# Editing a nanobody against a VRR-NUC protein

The target was a VRR-NUC domain-containing protein from Desulfovibrio.

Target sequence: MPTPKIGRVRKIIPSEHAEQAALFDWWNLQHADRRELLFAIPNGGARTAITGARLKAEGVRKGIPDVFLALPCGGHAGLWIEMKRQAGSHPTPTQAAMLARLRNVGYAAKVCCGFDEAKAAIERYLAGREV

Starting nanobody: QVQLQESGGGLVQPGGSLRLSCAASGFTISYYAMGWFRQAPGKEREFVAASLAGGGRTNYADSVKGRFTISTDNAKNTVYLQMNSLNSGDTAVYYCAASDFVLGNSLDEEDVKYWGQGTQVTVSS

Predicted structure:
Amino acid sequence: MPTPKIGRVRKIIPSEHAEQAALFDWWNLQHADRRELLFAIPNGGARTAITGARLKAEGVRKGIPDVFLALPCGGHAGLWIEMKRQAGSHPTPTQAAMLARLRNVGYAAKVCCGFDEAKAAIERYLAGREV
Amino acid sequence: QVQLQESGGGLVQPGGSLRLSCAASGFTISYYAMGWFRQAPGKEREFVAASLAGGGRTNYADSVKGRFTISTDNAKNTVYLQMNSLNSGDTAVYYCAASDFVLGNSLDEEDVKYWGQGTQVTVSS
Repeated sequence: MPTPKIGRVRKIIPSEHAEQAALFDWWNLQHADRRELLFAIPNGGARTAITGARLKAEGVRKGIPDVFLALPCGGHAGLWIEMKRQAGSHPTPTQAAMLARLRNVGYAAKVCCGFDEAKAAIERYLAGREV
Repeated sequence: QVQLQESGGGLVQPGGSLRLSCAASGFTISYYAMGWFRQAPGKEREFVAASLAGGGRTNYADSVKGRFTISTDNAKNTVYLQMNSLNSGDTAVYYCAASDFVLGNSLDEEDVKYWGQGTQVTVSS
């Protein structure tokens, strides 16, 4: 017999990794026919100073959003998502400037706090401009 | 922490002009789409104008095109709505709005992240 839930698991905030993984689990299931069009940008996993310098030389940019949907829709060239783990989180100044730059050159872009916000943003993106 | 504060509303004669201001604190307006909505008595809130981030792109409701101009002053972190050739149909509470998610060239109400408290504009004949 399941015990009553004692509040929602209100003190457990999934990591940014967990939220992003949930997004891809959802996408891969619901959009299997275009699975490869949503992908992550590896934004820094430097393990040493040499690794960081090599990544920069190879074109890694500070502030690039975590996830890109490579599907033009509604007059936008694609959708960029910056993942945050909890509500109320703000992008860094570098991230905010990059998001604004991406919007200016024809992309949609959004900071999403958790899986639910990112899912809703993708659904809104895919549906809201097709009418 | 975030606040949008409108000012500049009031009573104006038909054919007259007003300039609304919206001072923002707690975020940088140049990284957001900024806009204005209005709500007349007994009607749904409706889009008026938007200034889309980073590009100077603007969009206007058909009912105000050619009469209203949205602009920004990034140094003052302030958005303006210049309203000319006002008529009785412009009577409404005007709301400043900010969004970090704009689809197409318009600002949808459901995508608004921050709202101001509103300022009354009354065009009396």

All structures and binding changes described here were computed predictions, not laboratory observations.

## Round 1: L103R

The binder's Leu103, in CDR3, rested against target Arg124 and Tyr125. If tested, L103R was expected to come out far behind the template, meaning the best design so far, here the starting nanobody. No reliable binding pose emerged, perhaps because the new positive charge repelled target Arg124. Leucine stayed.

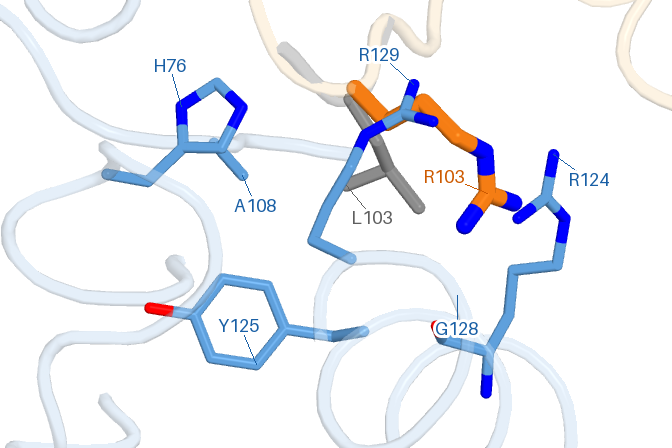
L103R laid onto the template's pose near target Arg124 and Tyr125, with the old side chain gray, the new one orange and target residues blue. These views use one predicted model apiece and draw its polar contacts as dashes; the text goes by what most predictions agree on, which may be fewer bonds.

## Round 2: F101W

Phe101, also in CDR3, nestled among target Leu79, Lys110, Ala121 and Arg124. The F101W variant was predicted to bind about as tightly as the template. Tryptophan kept those partners and added target Ala109, suggesting room for a larger ring but no reward for it. Phenylalanine was retained.

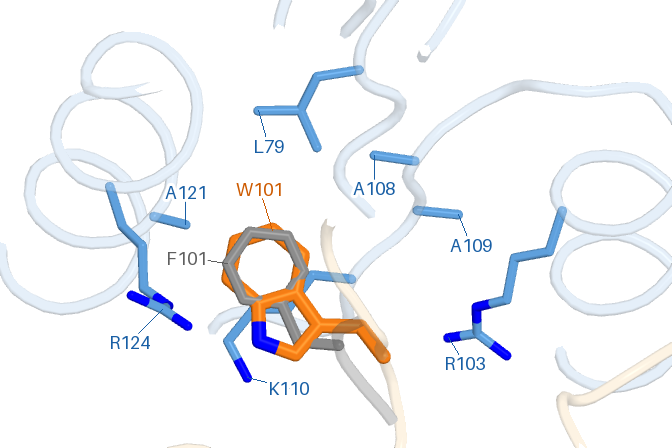
F101W among target Leu79, Ala109, Lys110, Ala121 and Arg124.

## Round 3: F101V

F101V replaced the same ring with a small branched side chain. The prediction: a far worse binder. The variant could not be placed with confidence and was dropped. Valine was probably too short to span the patch between target Leu79 and Arg124.

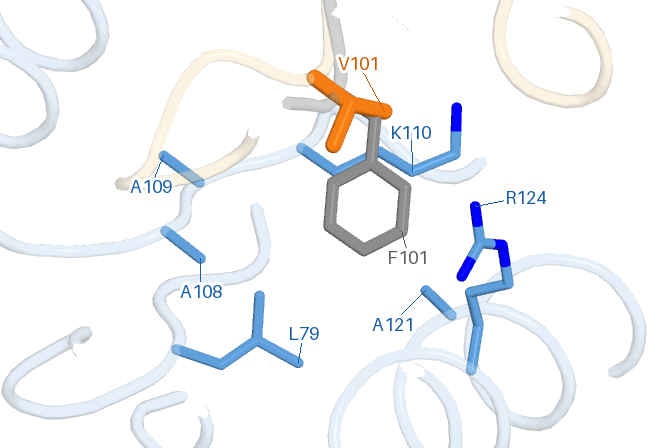
F101V on the template's pose, near target Leu79 and Ala121.

## Round 4: L103D

L103D put an acid where leucine had met target Arg124 and Tyr125. The computed outcome was a steep decline in binding. No dependable pose was found, and leucine stayed. Since both charges had failed, this position apparently needed nonpolar packing.

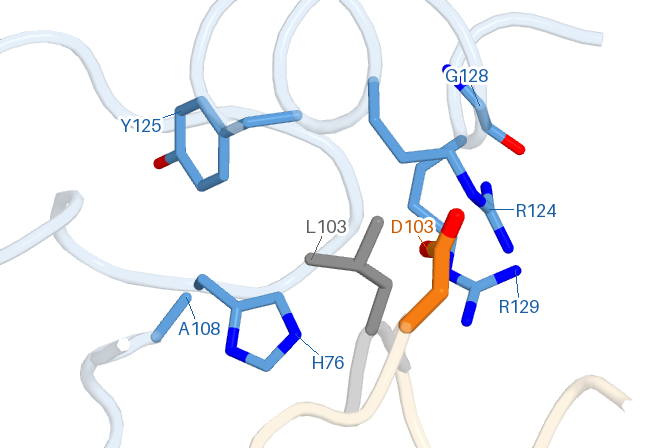
L103D on the template's pose, near target Arg124 and Tyr125.

## Round 5: L103Y+S106E

This round changed the same leucine along with CDR3's Ser106, which had no steady target partner. L103Y+S106E was predicted to render the binder far less potent. The pose became uncertain, and both edits were discarded. Tyrosine may have been too bulky, but its effect could not be separated from the glutamate's.

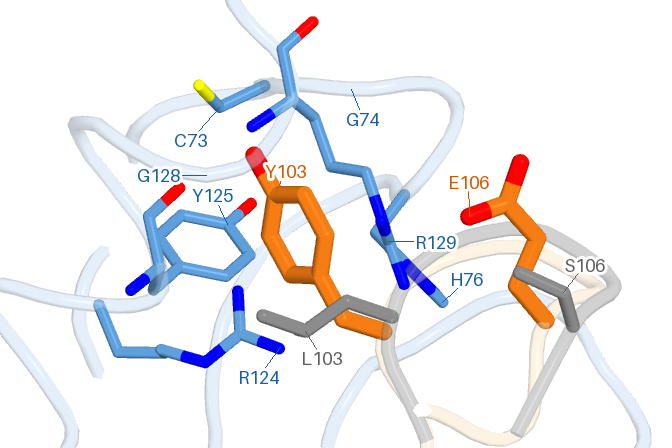
L103Y+S106E on the template's pose, near target His76, Arg124 and Tyr125.

## Round 6: Y31R+G55T

Tyr31 in CDR1 lay against target Ala96, Ala97 and Ala100 and made a backbone hydrogen bond to target Arg103. Gly55 in CDR2 grazed target Asn104. In a test, Y31R+G55T was expected to trail the template badly. No convincing complex emerged, and neither edit was kept. Arginine plausibly suited the alanine-rich helix poorly, although losing a flexible glycine could also have mattered.

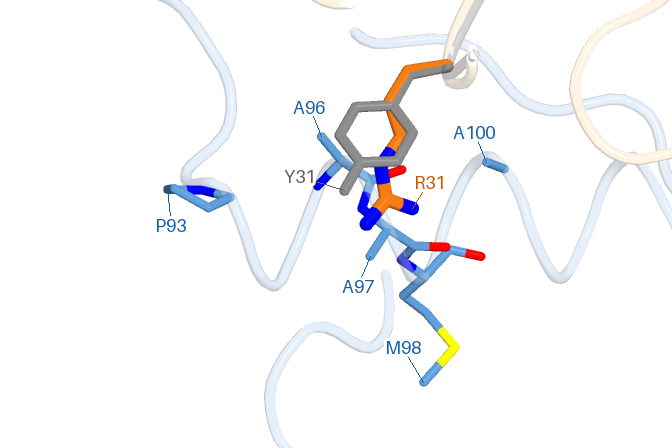
Y31R on the template's pose, near target Ala96, Ala97 and Ala100.

## Round 7: F27W+D111G

Phe27 in CDR1 had no lasting target contact, while Asp111 in CDR3 formed a salt bridge with target Arg124. The F27W+D111G variant was predicted to bind more tightly and became the template. Trp27 made no steady contact either, Gly111 only brushed Arg124, and the binder's Ala53 newly met target Arg103. These contacts did not readily explain the gain, and neither edit could be credited alone.

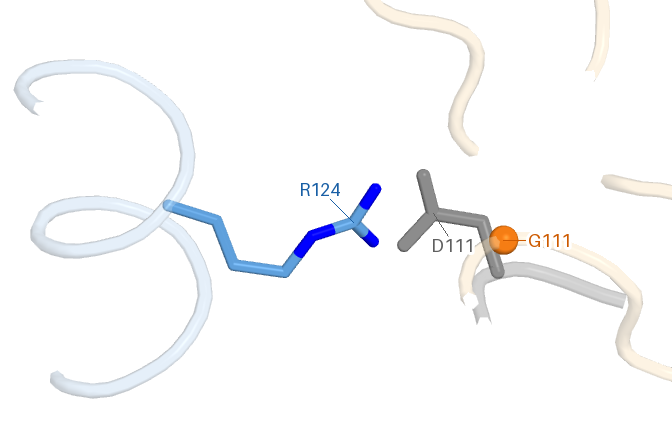
D111G beside target Arg124.

## Round 8: F101Y+L103Q

The binder's Phe101 now touched target Ala109 as well as its earlier partners, and Leu103 still met target Arg124 and Tyr125. The prediction for F101Y+L103Q: a much worse binder. The pair gave no trustworthy pose and was rejected. Both edits added polar groups to packed positions, and either could have been responsible.

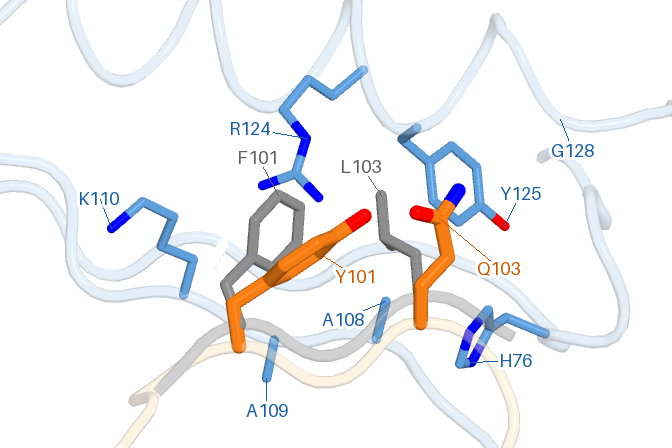
F101Y+L103Q on the template's pose, near target Lys110, Arg124 and Tyr125.

## Round 9: G54A

G54A added a methyl group at a CDR2 position with no consistent target contact. The modelled outcome was essentially unchanged binding. Ala54 reached target Asn104 while neighboring Ala53 lost target Arg103, possibly an even trade. Glycine stayed.

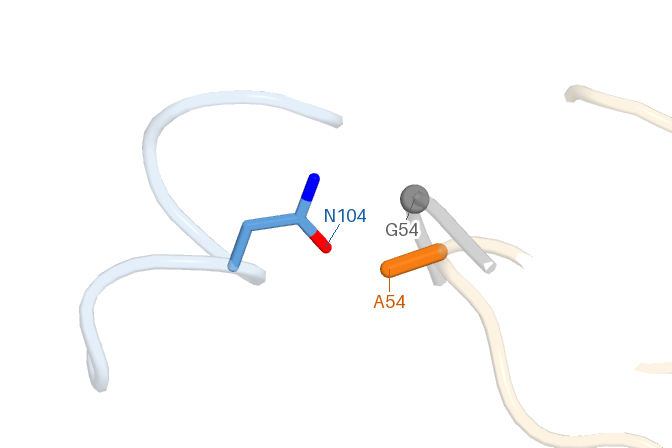
G54A beside target Asn104.

## Round 10: F101I

F101I removed the ring lying against target Leu79, Ala109, Lys110, Ala121 and Arg124. It was predicted to leave the binder much less potent. The variant had no credible pose and was set aside. Hydrophobicity alone seemed insufficient without a broad aromatic face.

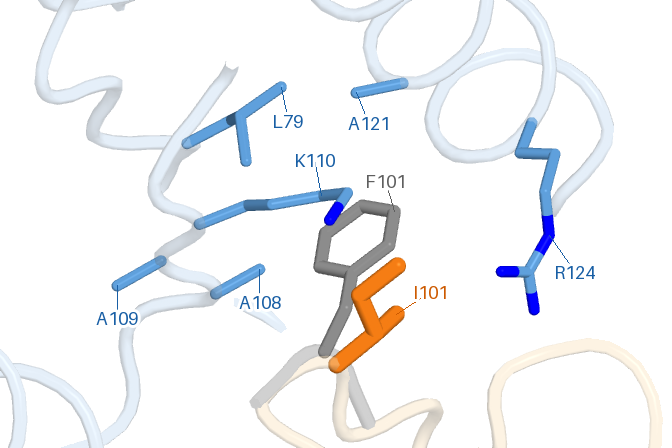
F101I on the template's pose, near target Leu79, Lys110 and Arg124.

## Round 11: G26P+S30L+D108S

In CDR1, Gly26 had no stable partner and Ser30 skimmed target Ala100. In CDR3, Asp108 formed a salt bridge with target Arg124. If tested, G26P+S30L+D108S was expected to come out ahead, and it became the template.

Leu30 covered target Ala96, Ala97 and Ala100, while the binder's Tyr31 left target Ala96 and packed against target Arg103. Pro26 and Ser108 made no steady contact. Matching leucine to a nonpolar helix face was a plausible benefit, although no variant isolated it.

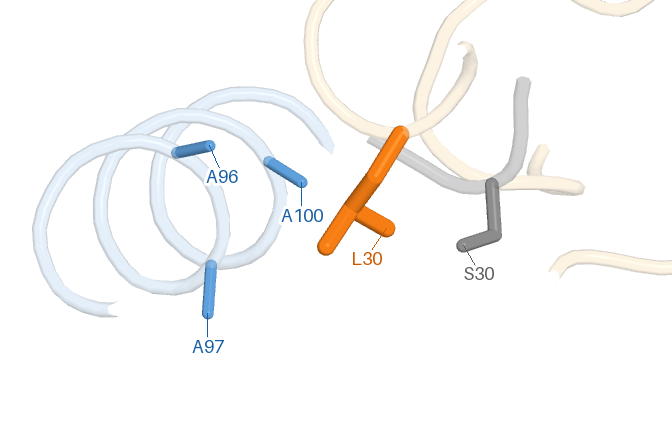
S30L beside target Ala96, Ala97 and Ala100.

## Round 12: L30F

L30F enlarged the side chain covering those three alanines. Taken alone, this edit was predicted to weaken binding greatly. No reliable pose remained, so leucine was kept. A rigid ring may have fitted poorly so close to the helix.

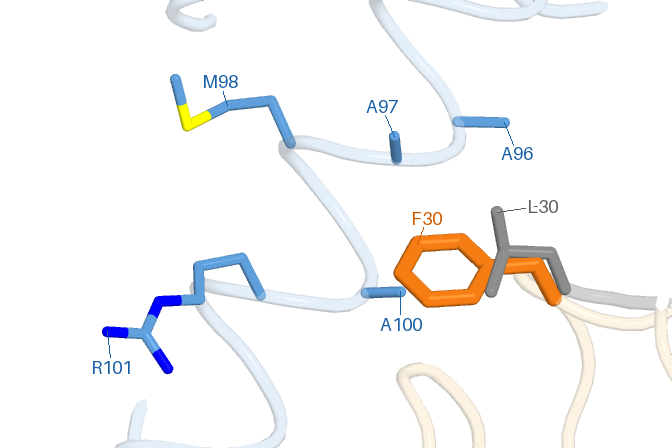
L30F on the template's pose, near target Ala96, Ala97 and Ala100.

## Round 13: F101N

F101N placed a small amide where the ring had bridged target Leu79 and Arg124. The computed result: a far worse binder. Its placement was uncertain, and phenylalanine stayed. Asparagine presumably offered too little nonpolar surface.

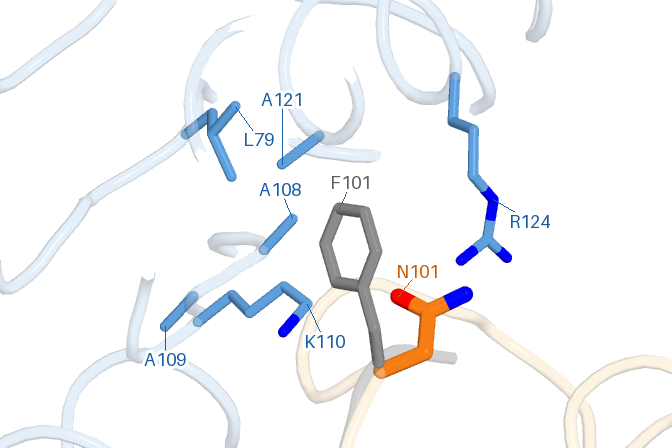
F101N on the template's pose, near target Leu79, Ala121 and Arg124.

## Round 14: G111D

G111D restored the original aspartate in place of Gly111, which by now had no steady target contact. The predicted outcome was improved binding, and the edit entered the template. The salt bridge to target Arg124 returned, and the binder's Phe101 gained a backbone hydrogen bond to that arginine. Charge pairing probably helped position it, suggesting that losing aspartate had not driven the gain in round 7.

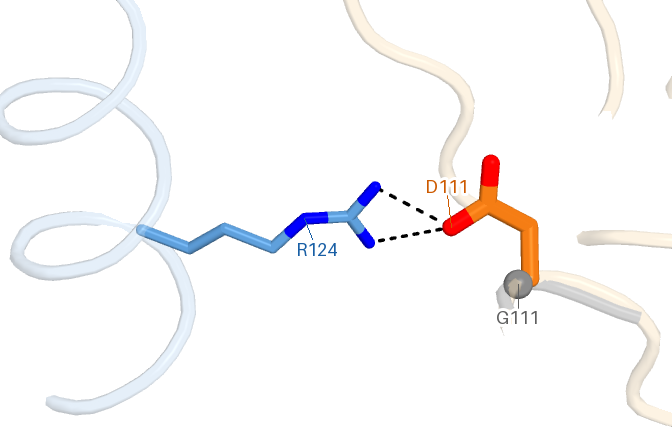
G111D beside target Arg124.

## Round 15: T28I+D100T+D111E

Thr28 in CDR1 lightly touched target Ala96. In CDR3, Asp100 made a backbone hydrogen bond to target Arg103 and a salt bridge with target Lys110, while Asp111 paired with target Arg124. T28I+D100T+D111E was predicted to render the binder far less potent. No dependable pose emerged, and all three edits were dropped. Losing the charge facing Lys110 was one possible cause.

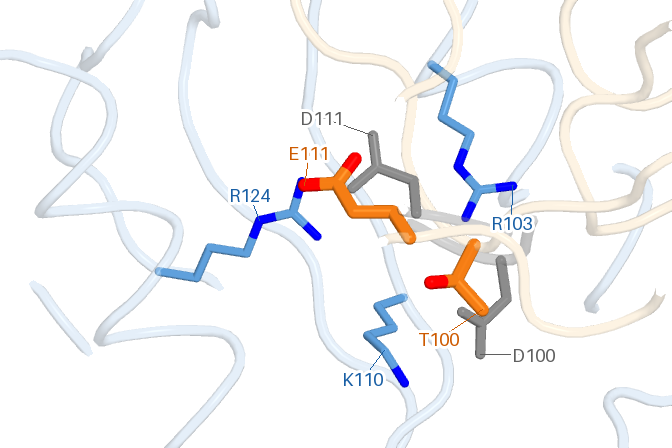
D100T+D111E on the template's pose, near target Arg103, Lys110 and Arg124.

## Round 16: W27L

By this stage, the binder's Trp27 lay against target His90 and hydrogen-bonded to it. Put to a test, W27L was expected to fall far behind the template. Leucine held no steady contact, and the pose shifted. The binder's Leu30 lost target Ala100, its Tyr31 exchanged target Pro91 and Leu99 for Ala96 and Ala97, and its Glu110 met target Arg124. Tryptophan, which stayed, probably anchored CDR1 through its large ring and hydrogen-bond donor.

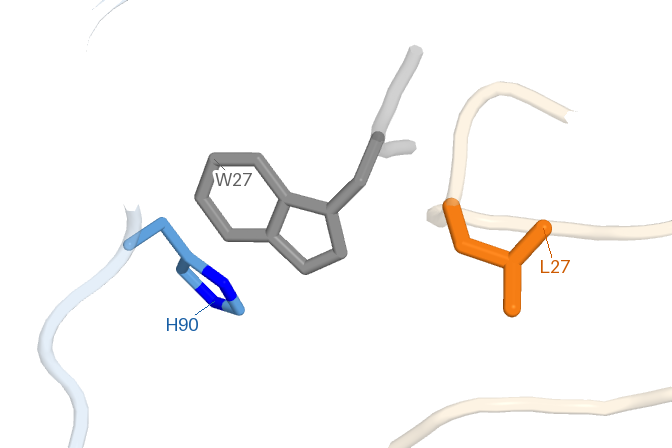
W27L beside target His90.

## Round 17: L30I+Y31G+F101W

The binder's Leu30 covered the target's three alanines, and Phe101 occupied its usual patch. Tyr31 contacted target Pro91, Leu99, Arg103 and Val111, hydrogen-bonding to the last two. The L30I+Y31G+F101W variant was predicted to bind much less tightly and was not adopted.

Ile30 merely grazed the helix, Gly31 kept only the backbone bond to target Arg103, and Trp27 lost its bond to target His90. Trp101 remained packed, and the binder's Glu110 gained a salt bridge with target Arg124. Since F101W alone had been neutral earlier, the CDR1 edits were the likelier cause.

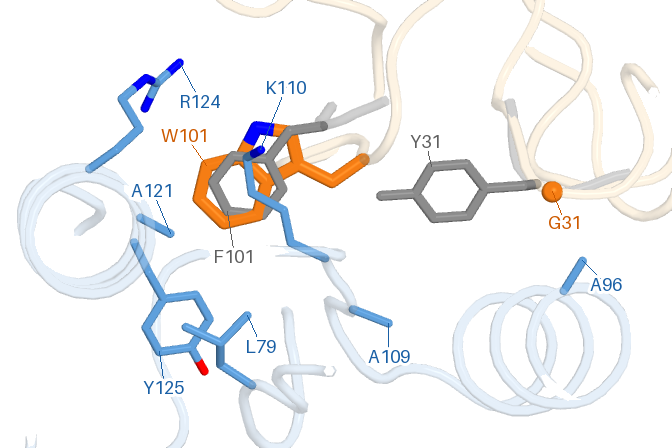
Y31G+F101W near target Leu79, Ala96, Lys110 and Arg124.

## The final design

The best design came from round 14 and carried G26P+F27W+S30L+D108S. It was predicted to bind far better than the starting nanobody, with moderate confidence in the modelled interface.

Final sequence: QVQLQESGGGLVQPGGSLRLSCAASPWTILYYAMGWFRQAPGKEREFVAASLAGGGRTNYADSVKGRFTISTDNAKNTVYLQMNSLNSGDTAVYYCAASDFVLGNSLSEEDVKYWGQGTQVTVSS

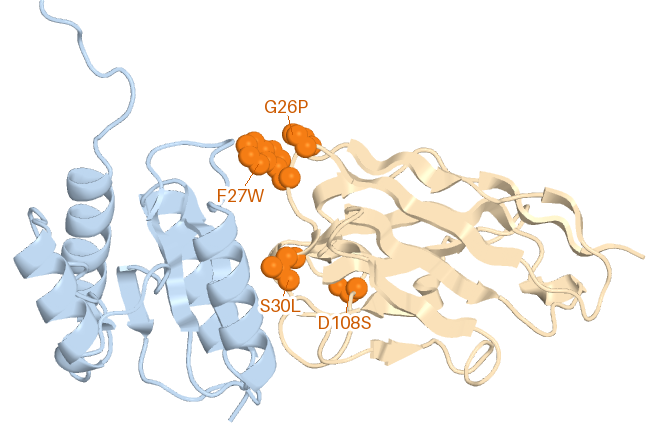
The final complex, with the target pale blue, the binder pale orange and side chains differing from the start as orange spheres.

## What this target wanted

In the binder's CDR1, the predictions favored Trp27 against target His90, a flexible nonpolar Leu30 on the alanine-rich helix, and Tyr31, whose ring packed while its hydroxyl could reach the backbone of target Val111.

In CDR3, they favored phenylalanine or tryptophan at 101 for the patch around target Leu79, and leucine at 103 against target Arg124 and Tyr125. Aspartates at binder positions 100 and 111 complemented target Lys110 and Arg124, although only Asp111 was examined alone.

The predictions argued against smaller nonaromatic residues at binder position 101, either charge at 103, phenylalanine at 30 and leucine at 27. Extra bulk from Ala54 or Trp101 brought no computed advantage.